The target is the Mycobacteriales protein PafB, or possibly one domain of it.

Target sequence: MTPIGPAGATTVPAGVDLRSIVAQKVTEVPTGEQATVWVAEGRATALRRAGRSAGPRQLGGRDGEVIELEIRSSDRLAREITGYGADAIVLQPGSLRDDVLARLRAQAGALA

Starting binder sequence: MSEKERRMIRLMIATFAQYNPKLLAVGDYLAKTKSLKELVRKAKKFAKNDPELKKITEENERYMKKAFPEDFKNELN

Predicted starting complex, target first:
Amino acid sequence: MTPIGPAGATTVPAGVDLRSIVAQKVTEVPTGEQATVWVAEGRATALRRAGRSAGPRQLGGRDGEVIELEIRSSDRLAREITGYGADAIVLQPGSLRDDVLARLRAQAGALA
Amino acid sequence: MSEKERRMIRLMIATFAQYNPKLLAVGDYLAKTKSLKELVRKAKKFAKNDPELKKITEENERYMKKAFPEDFKNELN
């Protein structure tokens, strides 16, 4: 199932259940949970495009940028961040950071 | 160094950085390490006075020893 574009995409293709579309829009509408993620310069481009810049920042001597994101699916976001390794660092919330930490440890355990 | 070893090193460095973002510079230092045994030794040194980082480091060491037992036959400590 392909998500319909950003909020404000009003045309519904024929054969699409309107209740499904409304549910998708509600799921994608901000729930009040936001993430702040640092991304390394030139890395994690998809995260940069999915959120908005809160400005450049050096973190541990590395150039990068702080990105503010709406948490639409914490599972999908944690998986994506985990895939970037040290190039995407969760600054908040603590629950997302802990989820990413757990996934990194699980990957190390599976590789073992 | 094998691709599996490189991936394990990246996972350890990422874990350190997520735990404490100020340790990203430590990650760069650790990434220059040429052996897993030396990586673990250096990581333990950085974790010496941080109980939570010590726990993470011990868990990473267990995974490394399980994944690459030949690298740790003659253990440092």

All structures and binding effects described here come from computation, and none from measurement.

The first candidate changes the binder's arginine 7 to lysine, and predicted binding is essentially unchanged. Both side chains lie against the target's Leu111. Each has a long hydrocarbon stem ending in a positive charge, and either stem seems adequate for covering a leucine. The starting design remains the incumbent.

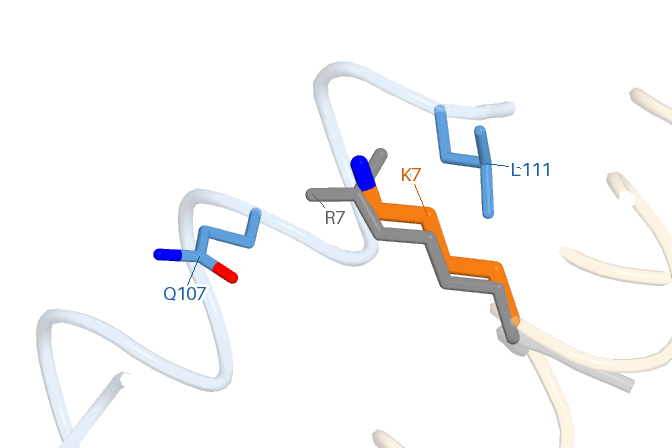
Arginine 7 to lysine near the target's Gln107 and Leu111, with the old side chain in gray, the new one in orange and target residues in blue. In every panel, a dashed line is a polar contact in that particular model; only those that persist from model to model count as bonds in the text.

Changing tyrosine 29 to glutamate leaves predicted affinity about where it was. This position in the binder's second helix makes no lasting contact with the target as either residue, which probably explains the indifference to such different chemistry. The change is not kept.

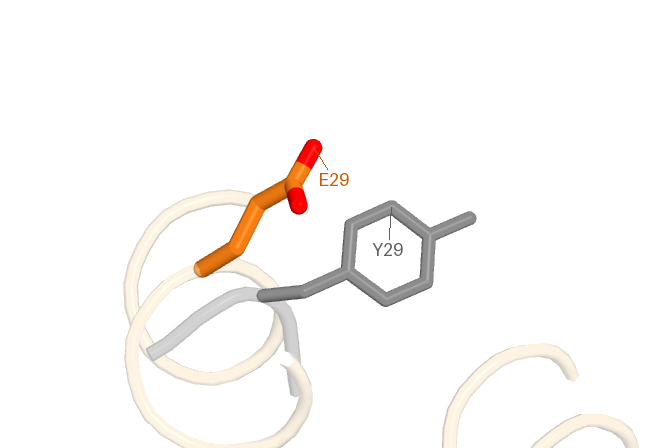
Tyrosine 29 to glutamate, with no target residue near enough to be drawn.

Lysine 4 to glutamate, together with alanine 17 to phenylalanine, is predicted to diminish binding sharply, and the binder can no longer be placed with confidence. In the incumbent, Lys4 rests on the target's Leu111, while Ala17 just grazes its Ala86 and Ile89. A phenyl ring may not fit where a methyl group already reaches the surface, but the charge reversal could also contribute.

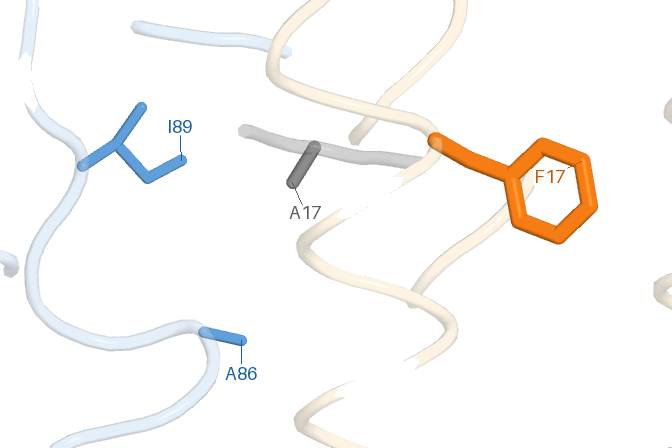
Alanine 17 to phenylalanine, with the target's Ala86 and Ile89.

With glutamate 59 to aspartate and alanine 67 to tyrosine, both in the fourth helix, predicted binding is weaker. Asp59 still touches the target's Arg105 but loses the salt bridge, plausibly because it is one carbon shorter. Tyr67 meets the target's Ala112, as alanine did, and finds no new partner. The lost bridge is a reasonable suspect, though the pairing leaves that open.

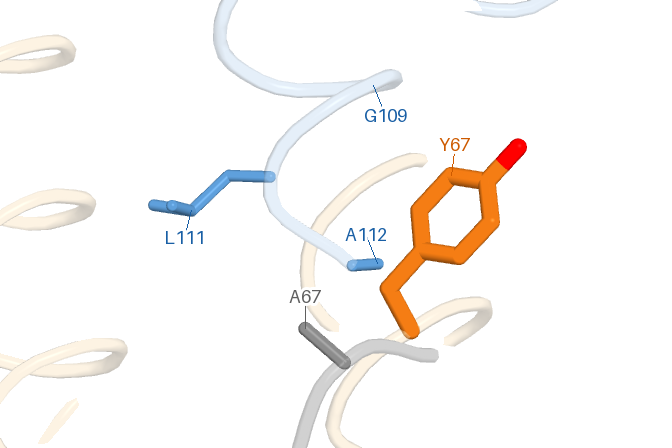
Alanine 67 to tyrosine, with the target's Gly109, Leu111 and Ala112.

The next candidate combines glutamine 18 to tyrosine with lysine 22 to tyrosine, and predicted affinity is much lower. Gln18 hydrogen-bonds to the backbone of the target's Ala88 and Val90, surrounded by Ile89, Val100, Leu101 and Leu104. Tyr18 preserves these interactions, and Tyr22 adds a contact with the target's Gly60, so the contacts hardly explain the drop. One clue is that the binder's Leu24 leaves the target's Trp38, as though the rings shift how the binder sits.

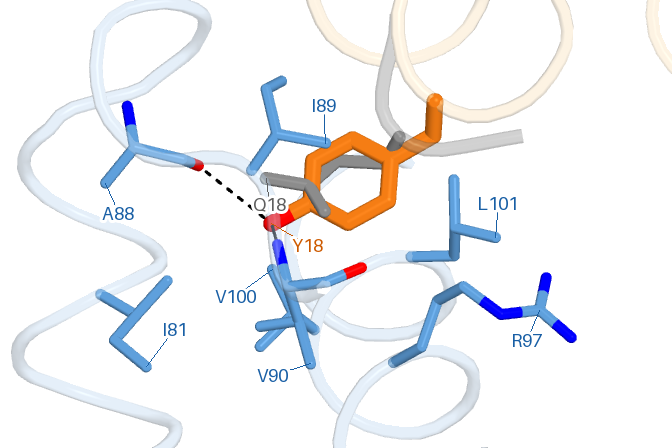
Glutamine 18 to tyrosine among target residues including Ala88, Ile89, Val90, Val100 and Leu101.

Changing lysine 55 to glutamate is predicted to boost binding greatly. Lys55, in the fourth helix, has no consistent partner on the target, and Glu55 only brushes Arg105. I would infer an electrostatic effect, since a positive charge near that arginine becomes a negative one, although no salt bridge appears. The binder's Thr15 and Gln18 also gain contacts with the target's Leu101 and Val90, respectively. This candidate becomes the incumbent, and the following changes are made on top of Glu55.

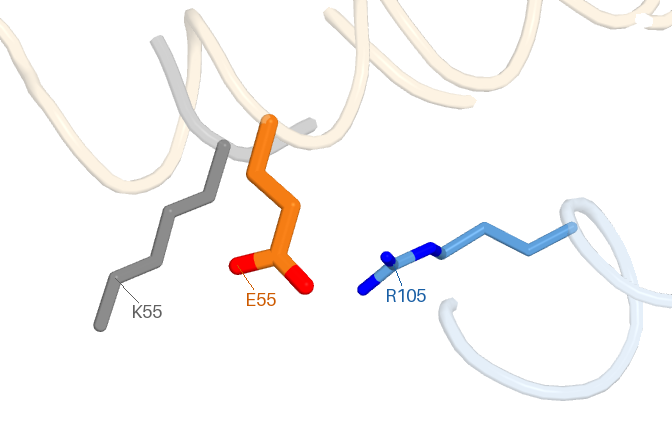
Lysine 55 to glutamate, with the target's Arg105.

Methionine 8 to phenylalanine, paired with leucine 39 to phenylalanine, gives weaker predicted binding. Met8 lies across the target's Ala108, Leu111 and Ala112, whereas Phe8 misses Ala108, and the binder's Thr15 and Ala67 lose contacts too. A rigid ring may follow this helical surface less well than a flexible chain. Position 39, in the third helix, stays clear of the target, but could matter through the binder's own fold.

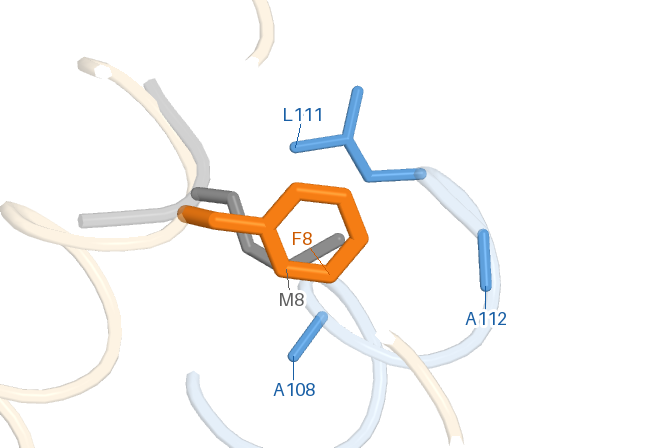
Methionine 8 to phenylalanine, with the target's Ala108, Leu111 and Ala112.

When glutamine 18 goes to arginine, predicted affinity is far lower and no reliable bound arrangement emerges. Here the cause is a single change. Glutamine's neutral amide can satisfy the backbone of the target's Ala88 and Val90 within a largely hydrophobic pocket. Arginine is longer and charged, and would probably be both cramped and costly to bury. The earlier tyrosine result is also consistent with a limit on size.

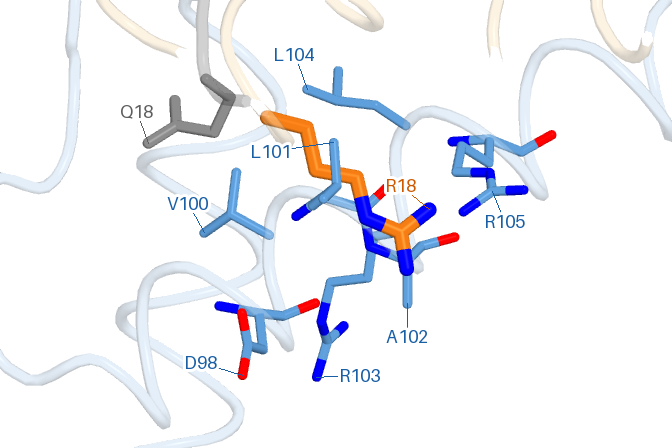
Glutamine 18 to arginine, laid onto the incumbent's pose, with target residues including Val100, Leu101, Leu104 and Arg105.

Lysine 4 to asparagine with methionine 8 to isoleucine makes little difference to predicted binding. Asn4 gives up the lysine's hydrogen bond to the backbone of the target's Leu111 and keeps only a glancing contact. Ile8 holds Leu111 but loses Ala108 and Ala112. This end of the first helix appears forgiving, and losing Ala108 is probably not the whole explanation for the phenylalanine candidate. The incumbent stays.

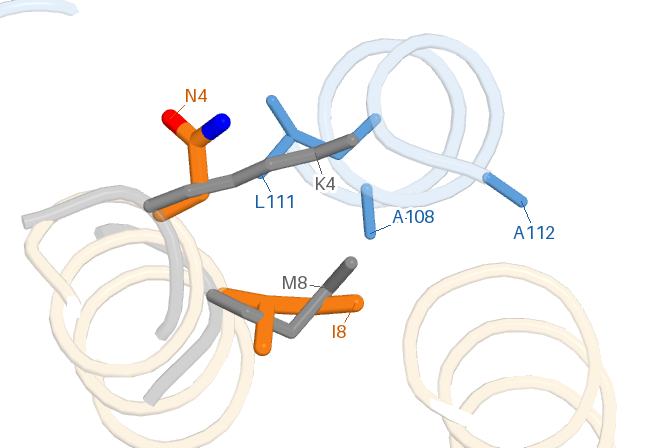
Methionine 8 to isoleucine and lysine 4 to asparagine, with the target's Ala108, Leu111 and Ala112.

For alanine 14 to tryptophan plus threonine 15 to valine, predicted binding is much weaker, and the model cannot settle on a trustworthy complex. Ala14 nestles against the target's Gly85, Ala86 and Leu104, while Thr15 touches Leu101 and Arg105. Valine is about the size of threonine, so I suspect the indole, which would need much more room than alanine's methyl. The candidate does not separate the two.

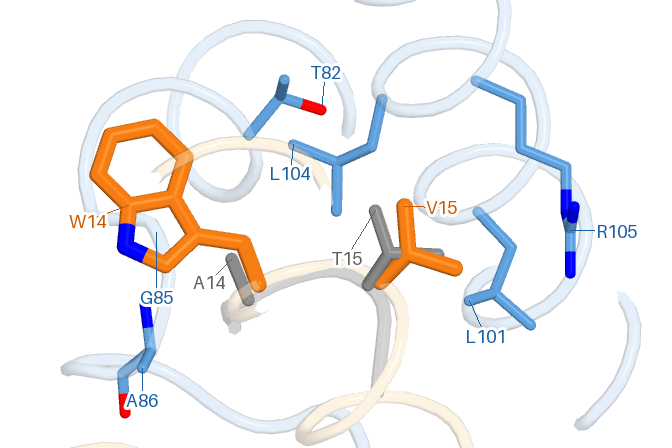
Alanine 14 to tryptophan and threonine 15 to valine, with target residues including Gly85, Ala86, Leu101, Leu104 and Arg105.

Together, threonine 15 to leucine and proline 21 to glutamine are predicted to diminish binding substantially. Leu15 trades the target's Leu101 and Arg105 for Leu104. Pro21, early in the second helix, sits on the target's Leu59 and Ile89, and Gln21 abandons both for Leu91. A compact, nonpolar ring that also restrains the backbone probably suits this patch better than a flexible amide, though either change could be responsible.

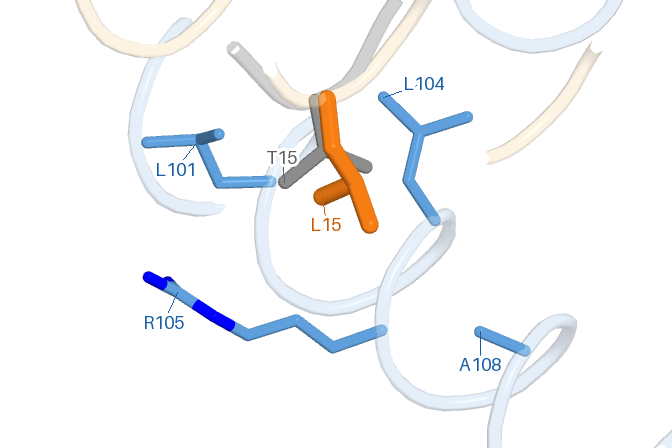
Threonine 15 to leucine, with the target's Leu101, Leu104, Arg105 and Ala108.

Predicted affinity is far lower with alanine 14 to leucine and glutamate 59 to arginine, and the binder's placement becomes uncertain. Leucine adds bulk to the close fit against the target's Gly85, Ala86 and Leu104. Arginine replaces the salt bridge to the target's Arg105 with a like charge. Crowding and repulsion are both plausible, and their shares cannot be told apart.

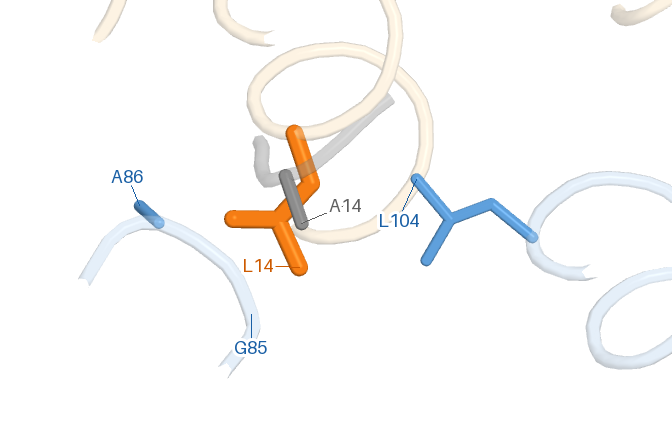
Alanine 14 to leucine, with the target's Gly85, Ala86 and Leu104.

On its own, tyrosine 19 to glutamate is predicted to diminish binding severely. Glu19 keeps the tyrosine's contact with the target's Leu101 and even forms a salt bridge with Arg105. However, the binder's Met8, Gln18 and Pro21 lose the target's Ala112, Leu104 and Ile89, respectively. The aromatic ring may help seat the first helix, and a carboxylate is a poor cover for leucine. An acid near Arg105 is evidently not enough in itself.

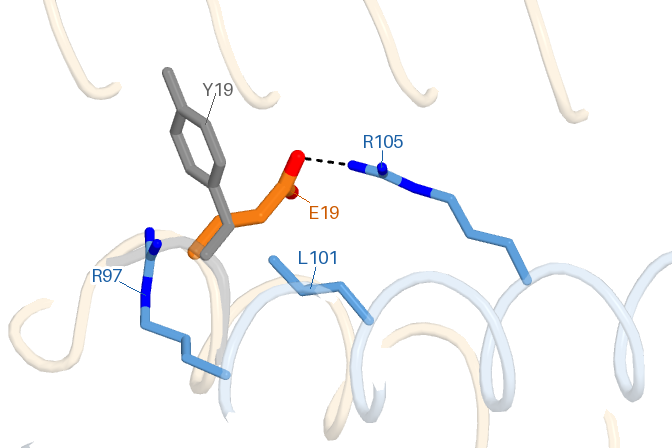
Tyrosine 19 to glutamate, with the target's Arg97, Leu101 and Arg105.

A candidate carrying leucine 24 to threonine and tyrosine 63 to leucine has much weaker predicted binding. Leu24 fits against the target's Trp38, Leu59 and Arg62. Thr24 instead hydrogen-bonds to the backbone of that Leu59 and touches Ile89, leaving the tryptophan and arginine behind. Leu63 retains only Ala108 from the tyrosine's patch of Ala108, Gly109 and Ala112. Nonpolar coverage shrinks at both sites, and the new hydrogen bond apparently cannot compensate.

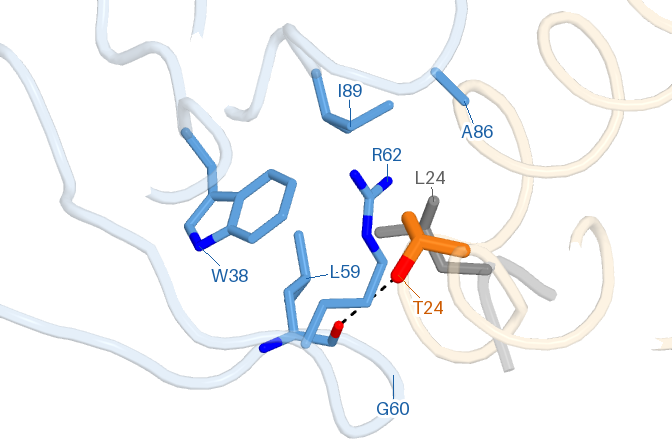
Leucine 24 to threonine, with the target's Trp38, Leu59, Gly60, Arg62, Ala86 and Ile89.

With methionine 12 to leucine and asparagine 60 to phenylalanine, predicted binding is stronger. Asn60, in the fourth helix, scarcely reaches the target's Ala108, whereas Phe60 rests against it, and the binder's Lys66 picks up Ala112. A ring covering a small nonpolar side chain is an appealing explanation. Position 12 has no persistent target contact either way, but leucine might steady the binder's fold, so the credit stays with the pair. Both changes join Glu55 in the new incumbent.

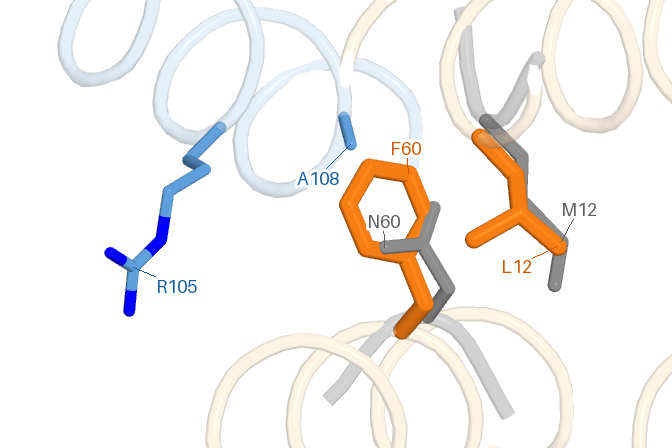
Asparagine 60 to phenylalanine and methionine 12 to leucine, with the target's Arg105 and Ala108.

Threonine 15 to glutamate alongside glutamate 59 to tryptophan makes predicted affinity much lower. The salt bridge to the target's Arg105 effectively moves from position 59 to position 15, and Trp59 finds no stable target contact. Glu15 also lies against the target's Leu101 and Leu104, an awkward setting for a charge, while the binder's Met8, Gln18 and Pro21 each lose a contact. The bridge's location may matter, although neither change is isolated.

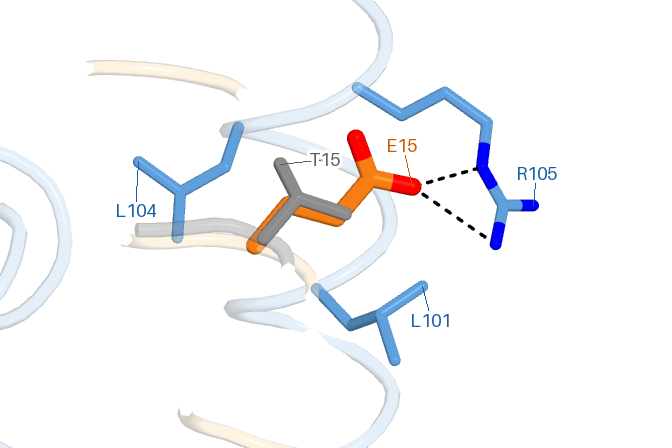
Threonine 15 to glutamate, with the target's Leu101, Leu104 and Arg105.

Changing leucine 11 to glutamate and alanine 17 to serine is predicted to diminish binding drastically, leaving no dependable model of the complex. Leu11 lies on the target's Gln107 and Ala108, and Ala17 is just within reach of Ile89. Both changes put polar groups on the binding face of the first helix. Burying a carboxylate in place of leucine seems the greater cost, but that is an inference from chemistry.

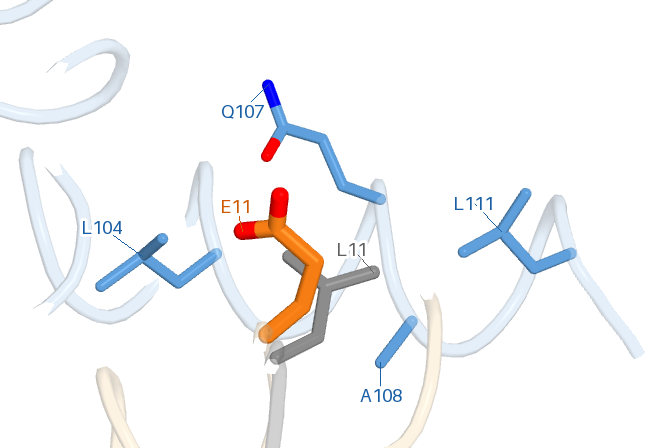
Leucine 11 to glutamate, with the target's Leu104, Gln107, Ala108 and Leu111.

Threonine 15 to isoleucine leaves predicted binding much the same. In this incumbent Thr15 touches only the target's Arg105, and Ile15 adds Leu101 and Leu104. That may be offset elsewhere, as the binder's Lys4 loses its hydrogen bond and Met8 and Gln18 each shed a contact. The position can accept a branched nonpolar residue, which supports suspecting Trp14 over Val15 in the earlier pair. Threonine is retained.

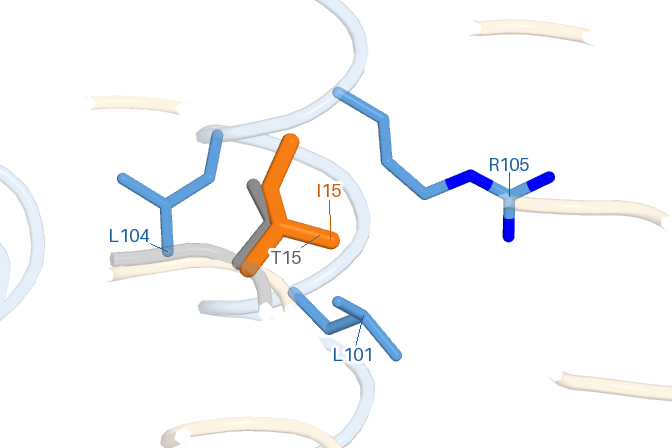
Threonine 15 to isoleucine, with the target's Leu101, Leu104 and Arg105.

Changing tyrosine 63 to serine has no appreciable effect on predicted affinity. Ser63 only skims the target's Ala108, Gly109 and Ala112, all of which the tyrosine covers. The ring therefore seems dispensable, at least with Phe60 also lying on Ala108. This points toward Thr24 as the costlier partner of Leu63, although that candidate had a different substitution and lacked Phe60. The incumbent is unchanged.

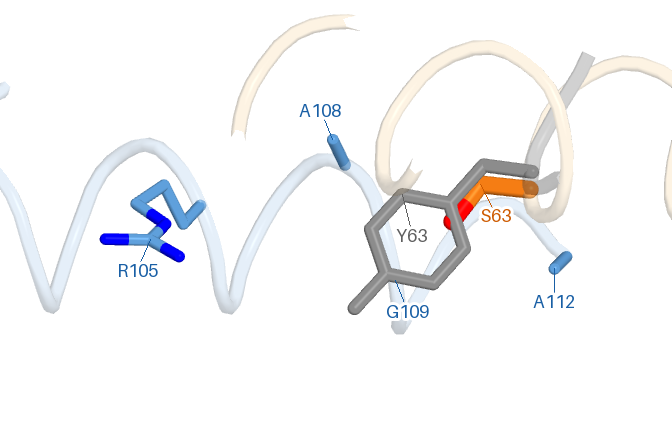
Tyrosine 63 to serine, with the target's Arg105, Ala108, Gly109 and Ala112.

The best design overall carries lysine 55 to glutamate, methionine 12 to leucine and asparagine 60 to phenylalanine. Its predicted binding is far stronger than that of the starting design, and its interface is modelled with confidence.

Final binder sequence: MSEKERRMIRLLIATFAQYNPKLLAVGDYLAKTKSLKELVRKAKKFAKNDPELKEITEEFERYMKKAFPEDFKNELN

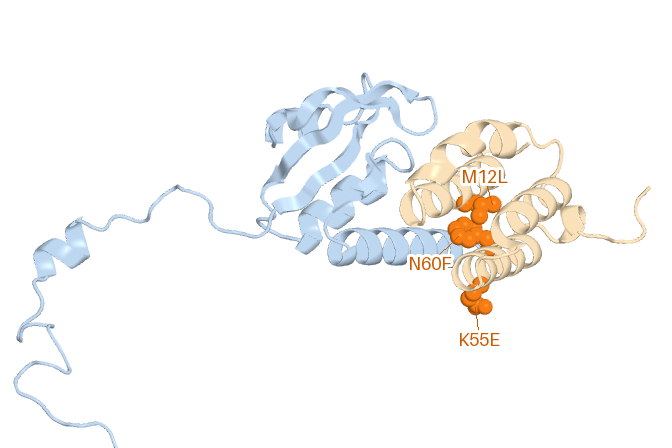
The whole final complex, with the target in pale blue, the binder in pale orange and the side chains that differ from the start as orange spheres.

Against this target, the predictions favor a closely fitted first helix. The clearest preferences are for glutamine at binder position 18, bonding to the backbone of the target's Ala88 and Val90, and tyrosine rather than an acid at 19. Paired changes suggest keeping alanine at 14 and 17, leucine at 11, and nonpolar Pro21 and Leu24 against the target's Trp38, Leu59 and Ile89 patch.

On the fourth helix, the predictions favor negative charge toward the target's Arg105, with Glu55 nearby and Glu59 making the salt bridge, as well as Phe60 over the target's Ala108, tested only together with Leu12. Binder positions 4, 7, 8, 15, 29 and 63 each tolerate at least one alternative. The modelled results argue against bulk at 14, 17 or 18, acids at 11, 15 or 19, and giving up Glu59, though several of these warnings rest on paired changes. They also caution against trusting an added salt bridge or hydrogen bond when the surrounding nonpolar fit suffers.